Researcher: What is the target, and where might a binder sit?

Modeller: It is a GrpB family protein from Fibrisoma montanum. The site spans helices, strands and loops, mixing charged, polar and hydrophobic side chains. All structures and binding changes here are computed, not measured.

Researcher: The target sequence is: MGNQINVELVAHNFRWNLLAKEEGSLLANVLGDQLITVHHIGSTAIPTIAAKPILDLIPVVRSLEEFDRYRTRMEGIGYQWRGEYGLVGRRYCTKADPATGRKLIHLHFYSIGSPEIDRHVAFRDYLLDRPDVAQAYLREKTRCQQLHANDSQSYSQCKSEWIKRVEAEALTHFDLK

The starting minibinder, 67 residues long, is: MSKVRKFMLKMVKEASKELSPEEAEQAVEVMLDFVEERNSGDLEKMSEKELLKGFEKFIEAQRYETF

Modelled complex:
């Protein structure tokens, strides 16, 4: 039995919004004035579609350089510090469920003004504004899940062209490009 | 594998100048697992061209994992 990462799409869990707010409050307590806001992003932020049960959050900070001084505090509240993890200008932090070892929350820290913030927030808000586009995304995720059920990275790559196109539509929709 | 690992570390550092040595090593471990999984396990048989393609696919996957 190999180490495979199953792609599981589950029905929307309305507790995800509550968990995102609770984690945002925890981060505010730890980071103080460094934290500007926390965005709940990705498919778990879109109630009309199924998603992998992993929360993706963008905590926006004043400065990544100053945020780096909080590494020990982040580790103290259960996060694994991943650095940029391939995406320049990000600090990636992950928290697993201590009972199961499964990934629970992924934090993608960006400084205020990063275009990565707009990319993700516009995409979420566009799908919230356009239920037809949200359902099309669900169909694309389902297609990619069926093709790559045991390979989370190939699943993500399978979706990338669809996301790239719709991300551009979202940015145009909100006049952010 | 030492040569493969060294090549991948070079690619990671060229892609991001701000990584600490620890962050770079963590990224390399994940990238090697990603590449190994897709090539039925034997990294030692992969050319530098194949490793570079694997690295590029990993970066693309990272850009779209959060949507």
């Amino acid at each position: 039995m190999g180490n495979q990462i199953n792609v599981e799409l589950v029905a929307h869990n309305f507790r995800w919004n509550l968990l995102a707010k609770e984690e945002g409050s925890l981060l505010a307590n730890v980071l103080g004035d460094q934290l500007i806001t926390v965005h709940h992003i990705g498919s778990t932020a879109i109630p009309t579609i199924a998603a992998k049960p992993i929360l993706d959050l963008i905590p926006v900070v004043r400065s990544l350089e100053e945020f780096d001084r909080y590494r020990t505090r982040m580790e103290g509240i259960g996060y694994q510090w991943r650095g940029e993890y391939g995406l320049v200008g990000r600090r990636y932090c992950t928290k697993a469920d201590p009972a199961t070892g499964r990934k629970l929350i992924h934090l993608h820290f960006y400084s205020i003004g990063s275009p990565e913030i707009d990319r993700h927030v516009a995409f979420r808000d566009y799908l919230l504004d356009r239920p037809d586009v949200a359902q099309a995304y669900l169909r694309e995720k389902t297609r990619c899940q069926q093709l790559h059920a045991n390979d989370s990275q190939s699943y993500s790559q399978c979706k990338s062209e669809w996301i790239k196109r719709v991300e551009a539509e979202a940015l145009t929709h909100f006049d952010l490009k | 594998m030492s040569k493969v690992r060294k090549f991948m570390l070079k690619m990671v550092k060229e892609a991001s100048k701000e990584l600490s040595p620890e962050e770079a090593e963590q990224a390399v471990e994940v990238m090697l697992d990603f590449v190994e999984e897709r090539n039925s396990g034997d990294l030692e048989k992969m050319s530098e061209k194949e490793l570079l393609k694997g690295f590029e696919k990993f970066i693309e996957a990272q850009r779209y994992e959060t949507f």

The first round swaps binder Arg63 to Lys and Phe67 to Trp. What happens?

Modeller: The pair is predicted to be neutral, so the starting design stays. Neither version has a reliable placement on the target, which leaves no contacts to interpret.

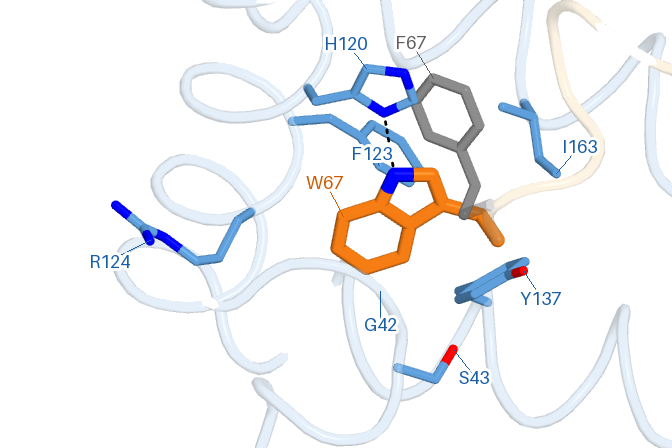
Phe67 to Trp near target His120 and Phe123, with the old side chain gray, the new one orange and target residues blue. Only one of the repeated predictions is pictured each time, with dashes for its possible hydrogen bonds; the text follows the consensus of the predictions, so the two can differ.

Researcher: What about Arg38 to Ser, in a binder loop?

Modeller: It ranks about the same and is dropped. Removing this positive charge leaves the binder's placement uncertain.

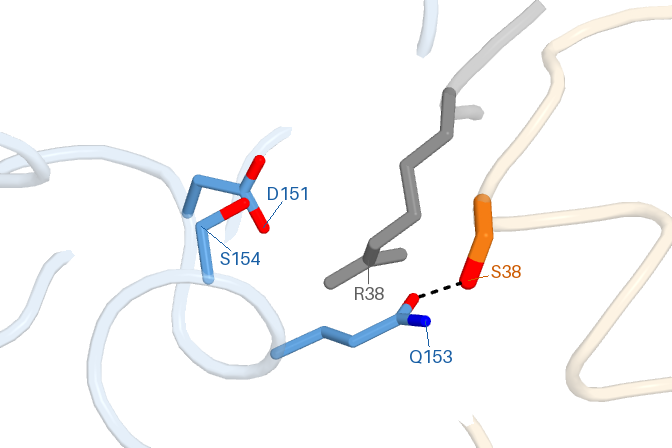
Arg38 to Ser, with target Asp151, Gln153 and Ser154.

Researcher: And Arg5 to Glu, in the first helix?

Modeller: Predicted affinity increases, making this the best design so far. The binder now has a defined placement, yet Glu5 makes no lasting contact with the target. The charge reversal may act indirectly, perhaps through the binder's fold or overall charge.

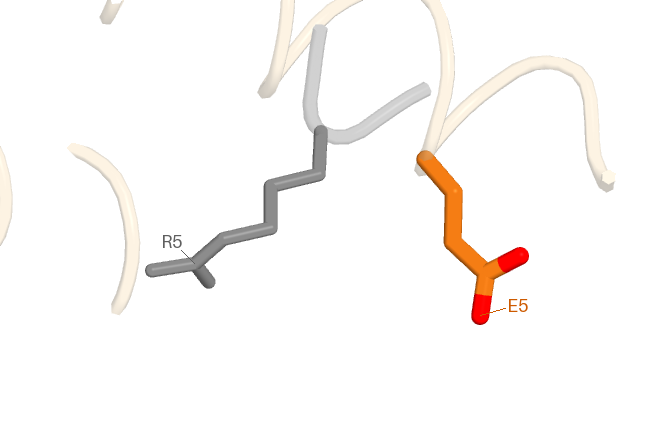
Arg5 to Glu, with the old binder overlaid on the new pose and no target residue nearby.

Researcher: Building on that, how do Lys57 to Glu in the fourth helix and Thr66 to Gly in the tail fare?

Modeller: The design is predicted to bind more tightly, and both swaps carry forward. Thr66 lay against target His108 and hydrogen-bonded to His120; Gly66 uses its backbone to bond with His120 and the backbone of target Gly42. Glycine's flexibility may allow that fit. Position 57 loses a backbone hydrogen bond to target Gln157, and neither swap can be credited alone.

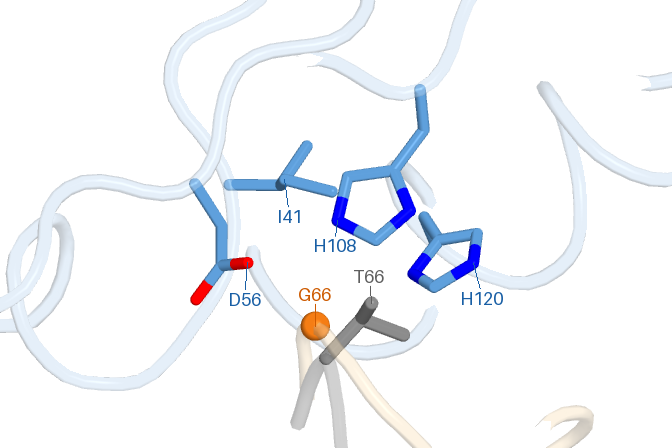
Thr66 to Gly, with target Ile41, Asp56, His108 and His120.

Researcher: What of Phe58 to Leu, Gln62 to Lys and Tyr64 to Phe, all in the fourth helix?

Modeller: Predicted affinity decreases sharply, so they are discarded. Position 58 loses its packing with target Tyr85, and position 62 with target Leu87. Phe64 still rests against target Ser160, Ile163 and Lys164. Reduced hydrophobic contact could explain the drop, though the new charge or missing hydroxyl may contribute.

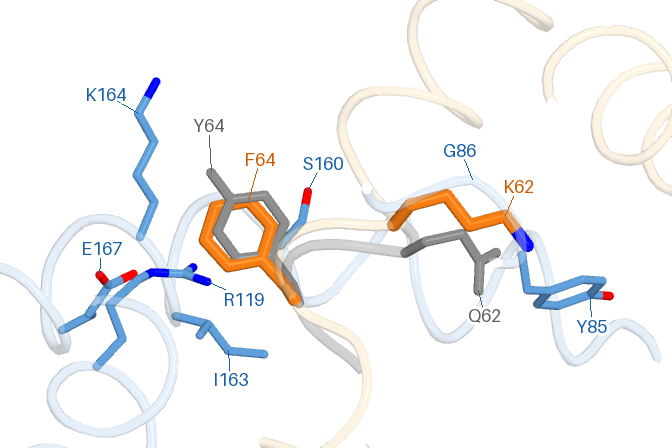
Tyr64 to Phe and Gln62 to Lys, with target Tyr85, Ser160, Ile163 and Lys164.

Researcher: How about Gln26 to Arg, Glu36 to Asp, Ala61 to Glu and Phe67 to Tyr?

Modeller: That ranks worse than the best design so far. Arg26, in the second helix, meets target Arg82 and approaches Arg71, suggesting repulsion. Asp36 stays peripheral and Glu61 packs against target Gln157. The terminal Tyr67 gains hydrogen bonds to target Ser43, Arg119 and Glu167, but these do not rescue the set.

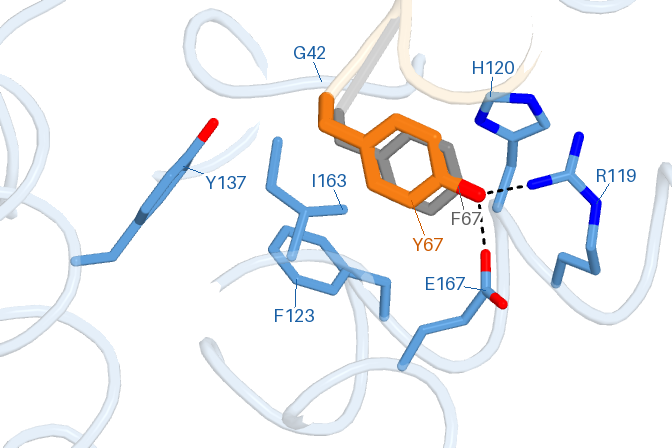
Phe67 to Tyr, with target Arg119, Phe123 and Glu167.

Researcher: And Asp33 to Phe, Glu36 to Lys and Arg63 to Lys?

Modeller: They are predicted to destabilize the complex, and the binder shifts. Asp33, in the second helix, had a salt bridge to target Arg82 and a hydrogen bond to Tyr85, neither of which a phenyl ring can supply. Lys63 stays against target Leu87 but lacks arginine's bridge to Glu116, while Lys36 finds no stable partner. The lost charge pairs are plausible causes.

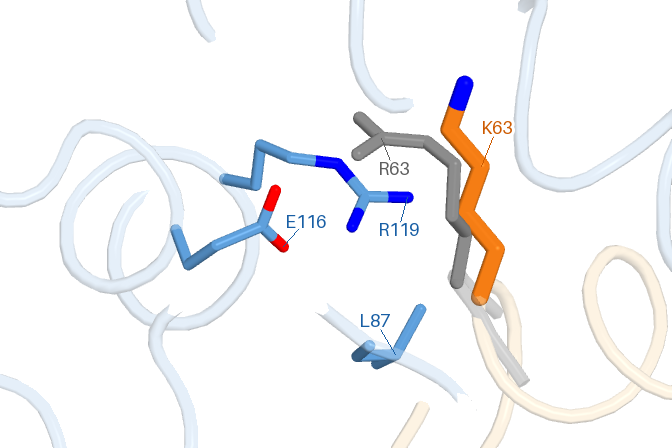
Arg63 to Lys, with target Leu87, Glu116 and Arg119.

Researcher: What do Arg63 to Tyr and Phe67 to Tyr do together?

Modeller: This design is predicted to bind more weakly. Uncharged Tyr63 keeps contact with target Leu87 but gives up the Glu116 salt bridge. Tyr67 trades packing against target Arg119 and Glu167 for hydrogen bonds, which may not repay the cost of taking its hydroxyl out of water.

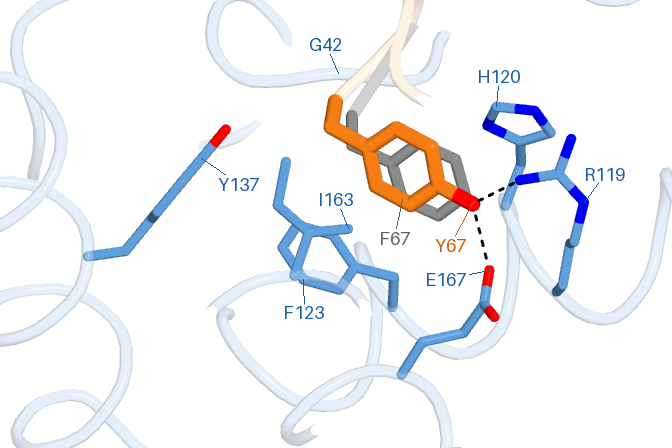
Phe67 to Tyr, with target Arg119, His120, Tyr137 and Glu167.

Researcher: Suppose the swaps are Gly54 to Asp, Gly66 to Ser and Phe67 to Ala?

Modeller: The combination is predicted to be deleterious. Ala67 still touches target Phe123 and Ile163, but loses the ring's packing with Arg119, His120 and Glu167. Ser66 meets target Asp56 and His108 while losing the backbone bond to Gly42. Asp54 only grazes the target, so a poorer tail fit seems the likelier cause.

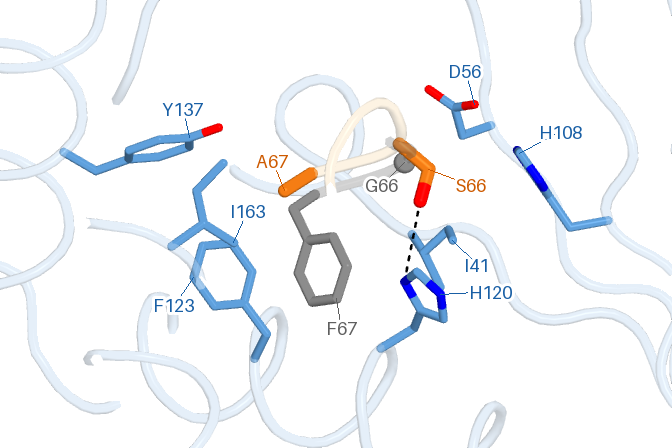
Phe67 to Ala and Gly66 to Ser, with target His108, His120, Phe123 and Ile163.

Researcher: What about Glu29 to Leu, Gly54 to Leu and Ala61 to Val?

Modeller: Predicted affinity decreases. Val61, in the fourth helix, gains contact with target Ser156 and Gln157, but both leucines lose even the faint contacts of their predecessors. They probably add hydrophobic surface without burying it against the target.

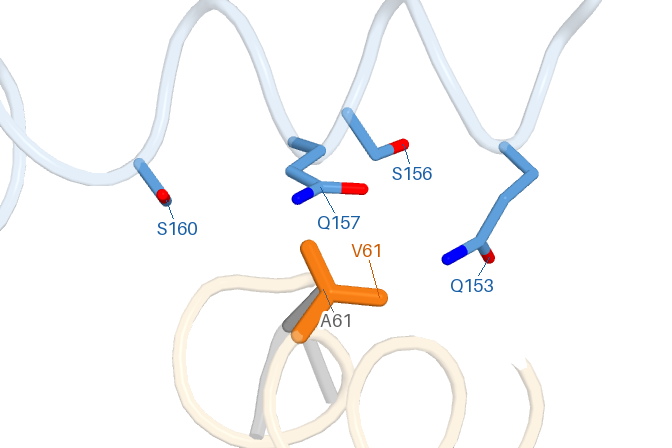
Ala61 to Val, with target Ser156, Gln157 and Ser160.

Researcher: And Glu23 to Lys, Glu29 to Asp and Val30 to Met, along the second helix?

Modeller: These are predicted to stabilize the complex, and all enter the best design so far. Lys23 forms a salt bridge with target Glu84, and Asp29 with target Arg82, where the old glutamates made little or no contact. The longer Met30 keeps valine's contact with target Tyr85 and also reaches Gly86. Together they appear to match this stretch in charge and shape.

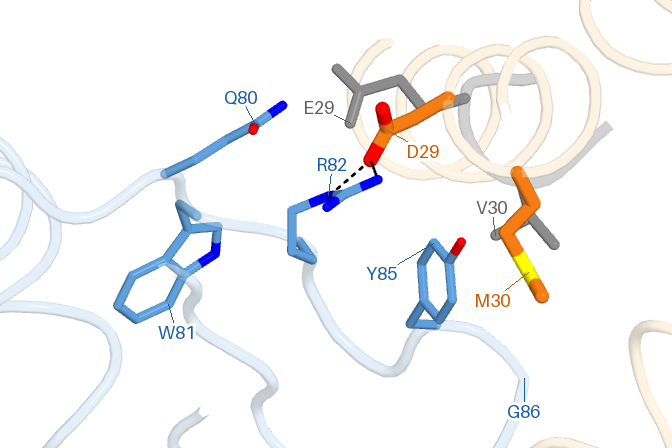
Glu29 to Asp and Val30 to Met, with target Arg82, Tyr85 and Gly86.

Researcher: How does Glu65 to Asn, in the tail, compare?

Modeller: It is predicted to be neutral and is not kept. The hydrogen bond to target Ser156 disappears, and Asn65 merely brushes target Tyr92, His108 and His120. That bond therefore seems dispensable.

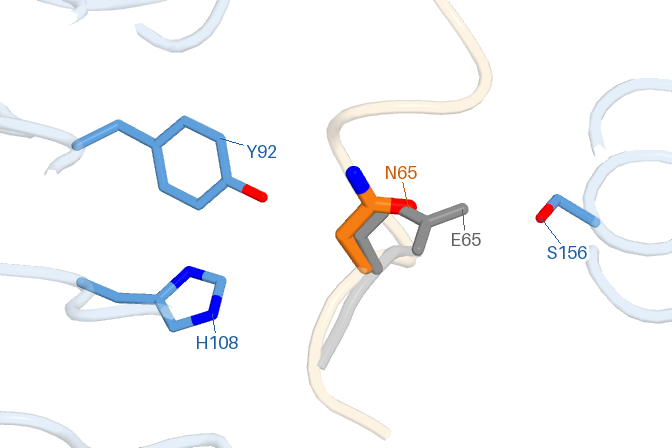
Glu65 to Asn, with target Tyr92, His108 and Ser156.

Researcher: What follows from Glu37 to Trp and Phe67 to Leu?

Modeller: The design ranks worse. Position 37, in the second helix, exchanges a salt bridge to target Lys103 for contacts with Asp151 and Gln153. Leu67 holds on to target His120, Phe123 and Ile163, but not Arg119 or Glu167. Leucine may fill that pocket less fully, although either swap could be responsible.

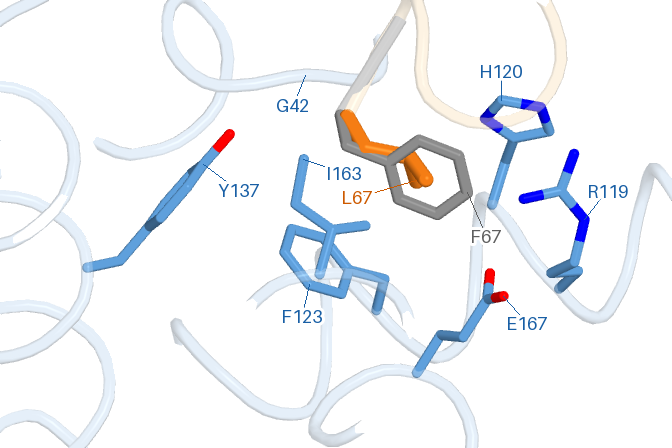
Phe67 to Leu, with target Arg119, His120, Phe123 and Ile163.

Researcher: And Met30 to Arg, Asp33 to Ile, Arg38 to Leu and Glu57 to His?

Modeller: This version is predicted to bind far more weakly. Arg30 loses contact with target Tyr85, while Ile33 touches that ring but cannot hydrogen-bond to it or pair with target Arg82. Leu38 leaves target Gln153, and His57 remains marginal. The binder shifts, and its Glu37 takes over the Arg82 bridge from Asp29 and Asp33, apparently without compensating for the disruption.

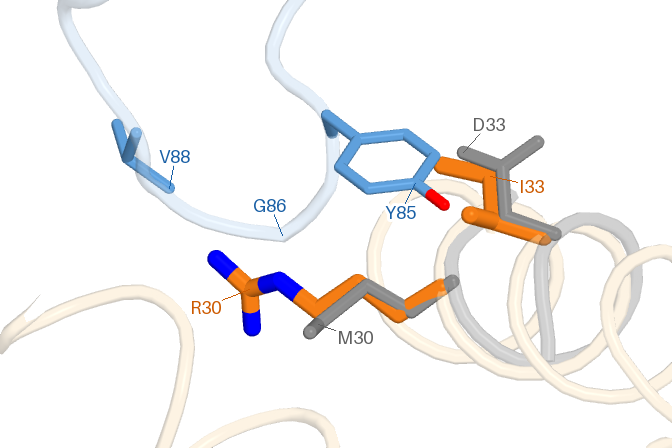
Asp33 to Ile and Met30 to Arg near target Tyr85 and Gly86, with the old binder overlaid on the new pose.

Researcher: What does Glu25 to Lys do alone?

Modeller: Predicted affinity is essentially unchanged, so Glu25 stays. Neither side chain at this second-helix position engages the target consistently, which probably explains why either charge is tolerated.

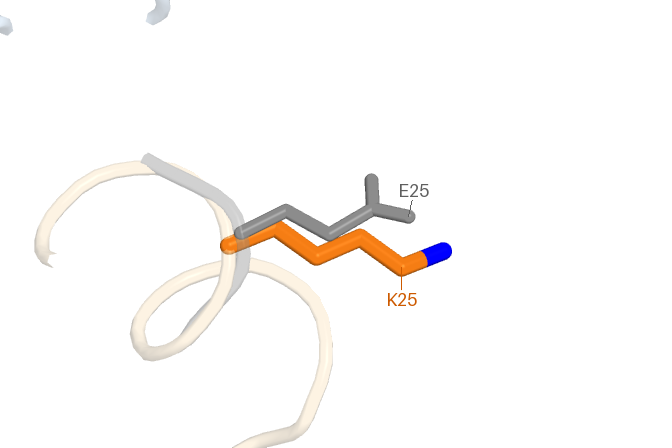
Glu25 to Lys, with no target residue close enough to show.

Researcher: How does Arg38 to Ser fare in the current design?

Modeller: It ranks about level and is not adopted. Serine gives up arginine's packing against target Gln153, while binder Asp29, Asp33 and Glu36 gain packing with target Arg82, Tyr85 and Ile5, respectively. The changes may offset each other.

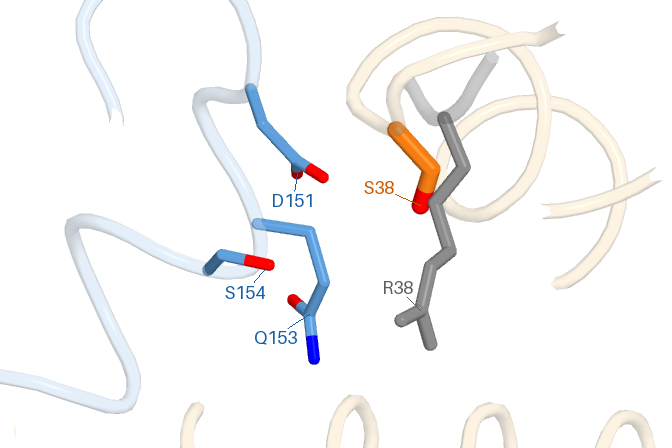
Arg38 to Ser beside target Asp151, Gln153 and Ser154.

Researcher: And Gln26 to Glu, Arg38 to Ser, Ser40 to Tyr and Asp42 to Lys?

Modeller: The set is predicted to be beneficial and becomes the best design so far. Gln26 touched target Gly83; Glu26 also lies against Glu84 and Tyr85 and hydrogen-bonds to their backbone. A carboxylate accepts such bonds well, perhaps outweighing Glu84's nearby negative charge. In the third helix, Lys42 gains a salt bridge to target Asp151, which aspartate could not form. Ser38 and Tyr40 make little or no contact, so positions 26 and 42 are likelier contributors, though neither is isolated.

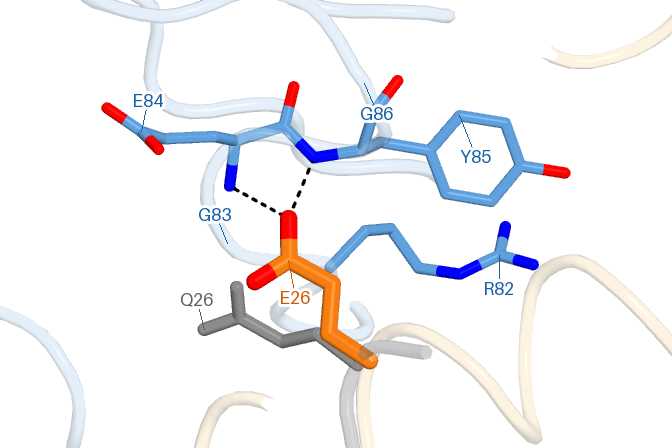
Gln26 to Glu, with target Gly83, Glu84 and Tyr85.

Researcher: What about Phe58 to Glu?

Modeller: It is predicted to destabilize the complex, so Phe58 stays. Both side chains lie against target Gln153, and the contacts do not clearly explain the result. A charge may be costly where a hydrophobic ring sat.

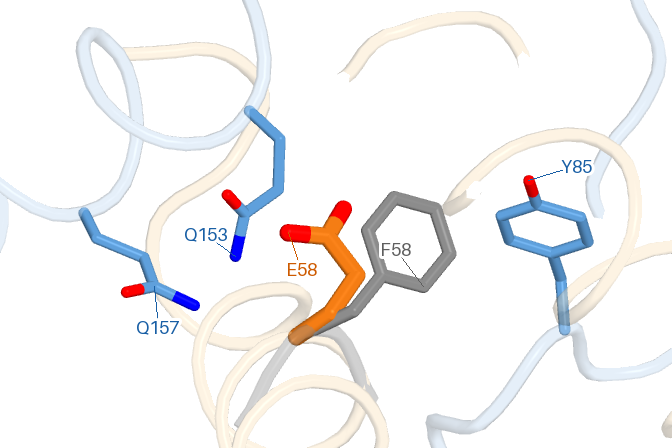
Phe58 to Glu, with target Tyr85, Gln153 and Gln157.

Researcher: Which design is best overall?

Modeller: The one from the round that introduces Glu26, Ser38, Tyr40 and Lys42. It also carries Glu5, Lys23, Asp29, Met30, Glu57 and Gly66. It ranks far better than the start, with a confidently predicted interface.

Its sequence is: MSKVEKFMLKMVKEASKELSPEKAEEAVDMMLDFVEESNYGKLEKMSEKELLKGFEEFIEAQRYEGF

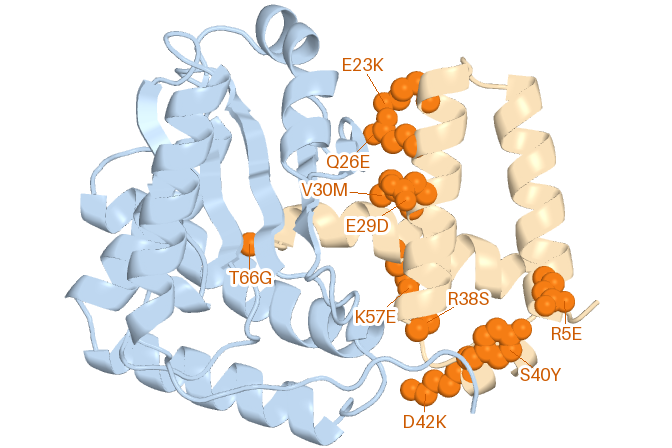
The final complex, with the target pale blue, the binder pale orange and side chains that differ from the start as orange spheres.

Researcher: What does this target want from a binder?

Modeller: The predictions favor a second helix that complements the target from Arg82 to Gly86: carboxylates at binder positions 29 and 33 for Arg82, a positive charge at 23 for Glu84, a hydrogen-bond acceptor at 26 for the loop backbone, and a hydrophobic side chain at 30 against Tyr85. Binder Lys42 adds a partner for target Asp151.

Toward the binder's end, they favor Phe58, Gln62 and Tyr64 for packing, Arg63 to reach target Glu116, and Gly66 for backbone bonding. Binder Phe67 fills the pocket around target His120, Phe123 and Ile163. Most of these preferences come from grouped swaps, so individual contributions remain uncertain.

The predictions argue against glutamate at binder position 58 and, more tentatively, against hydrophobic residues at 33, arginine at 26 or 30, replacing Arg63, shrinking Phe67 or giving it a hydroxyl, and adding hydrophobic side chains that have nothing to rest against.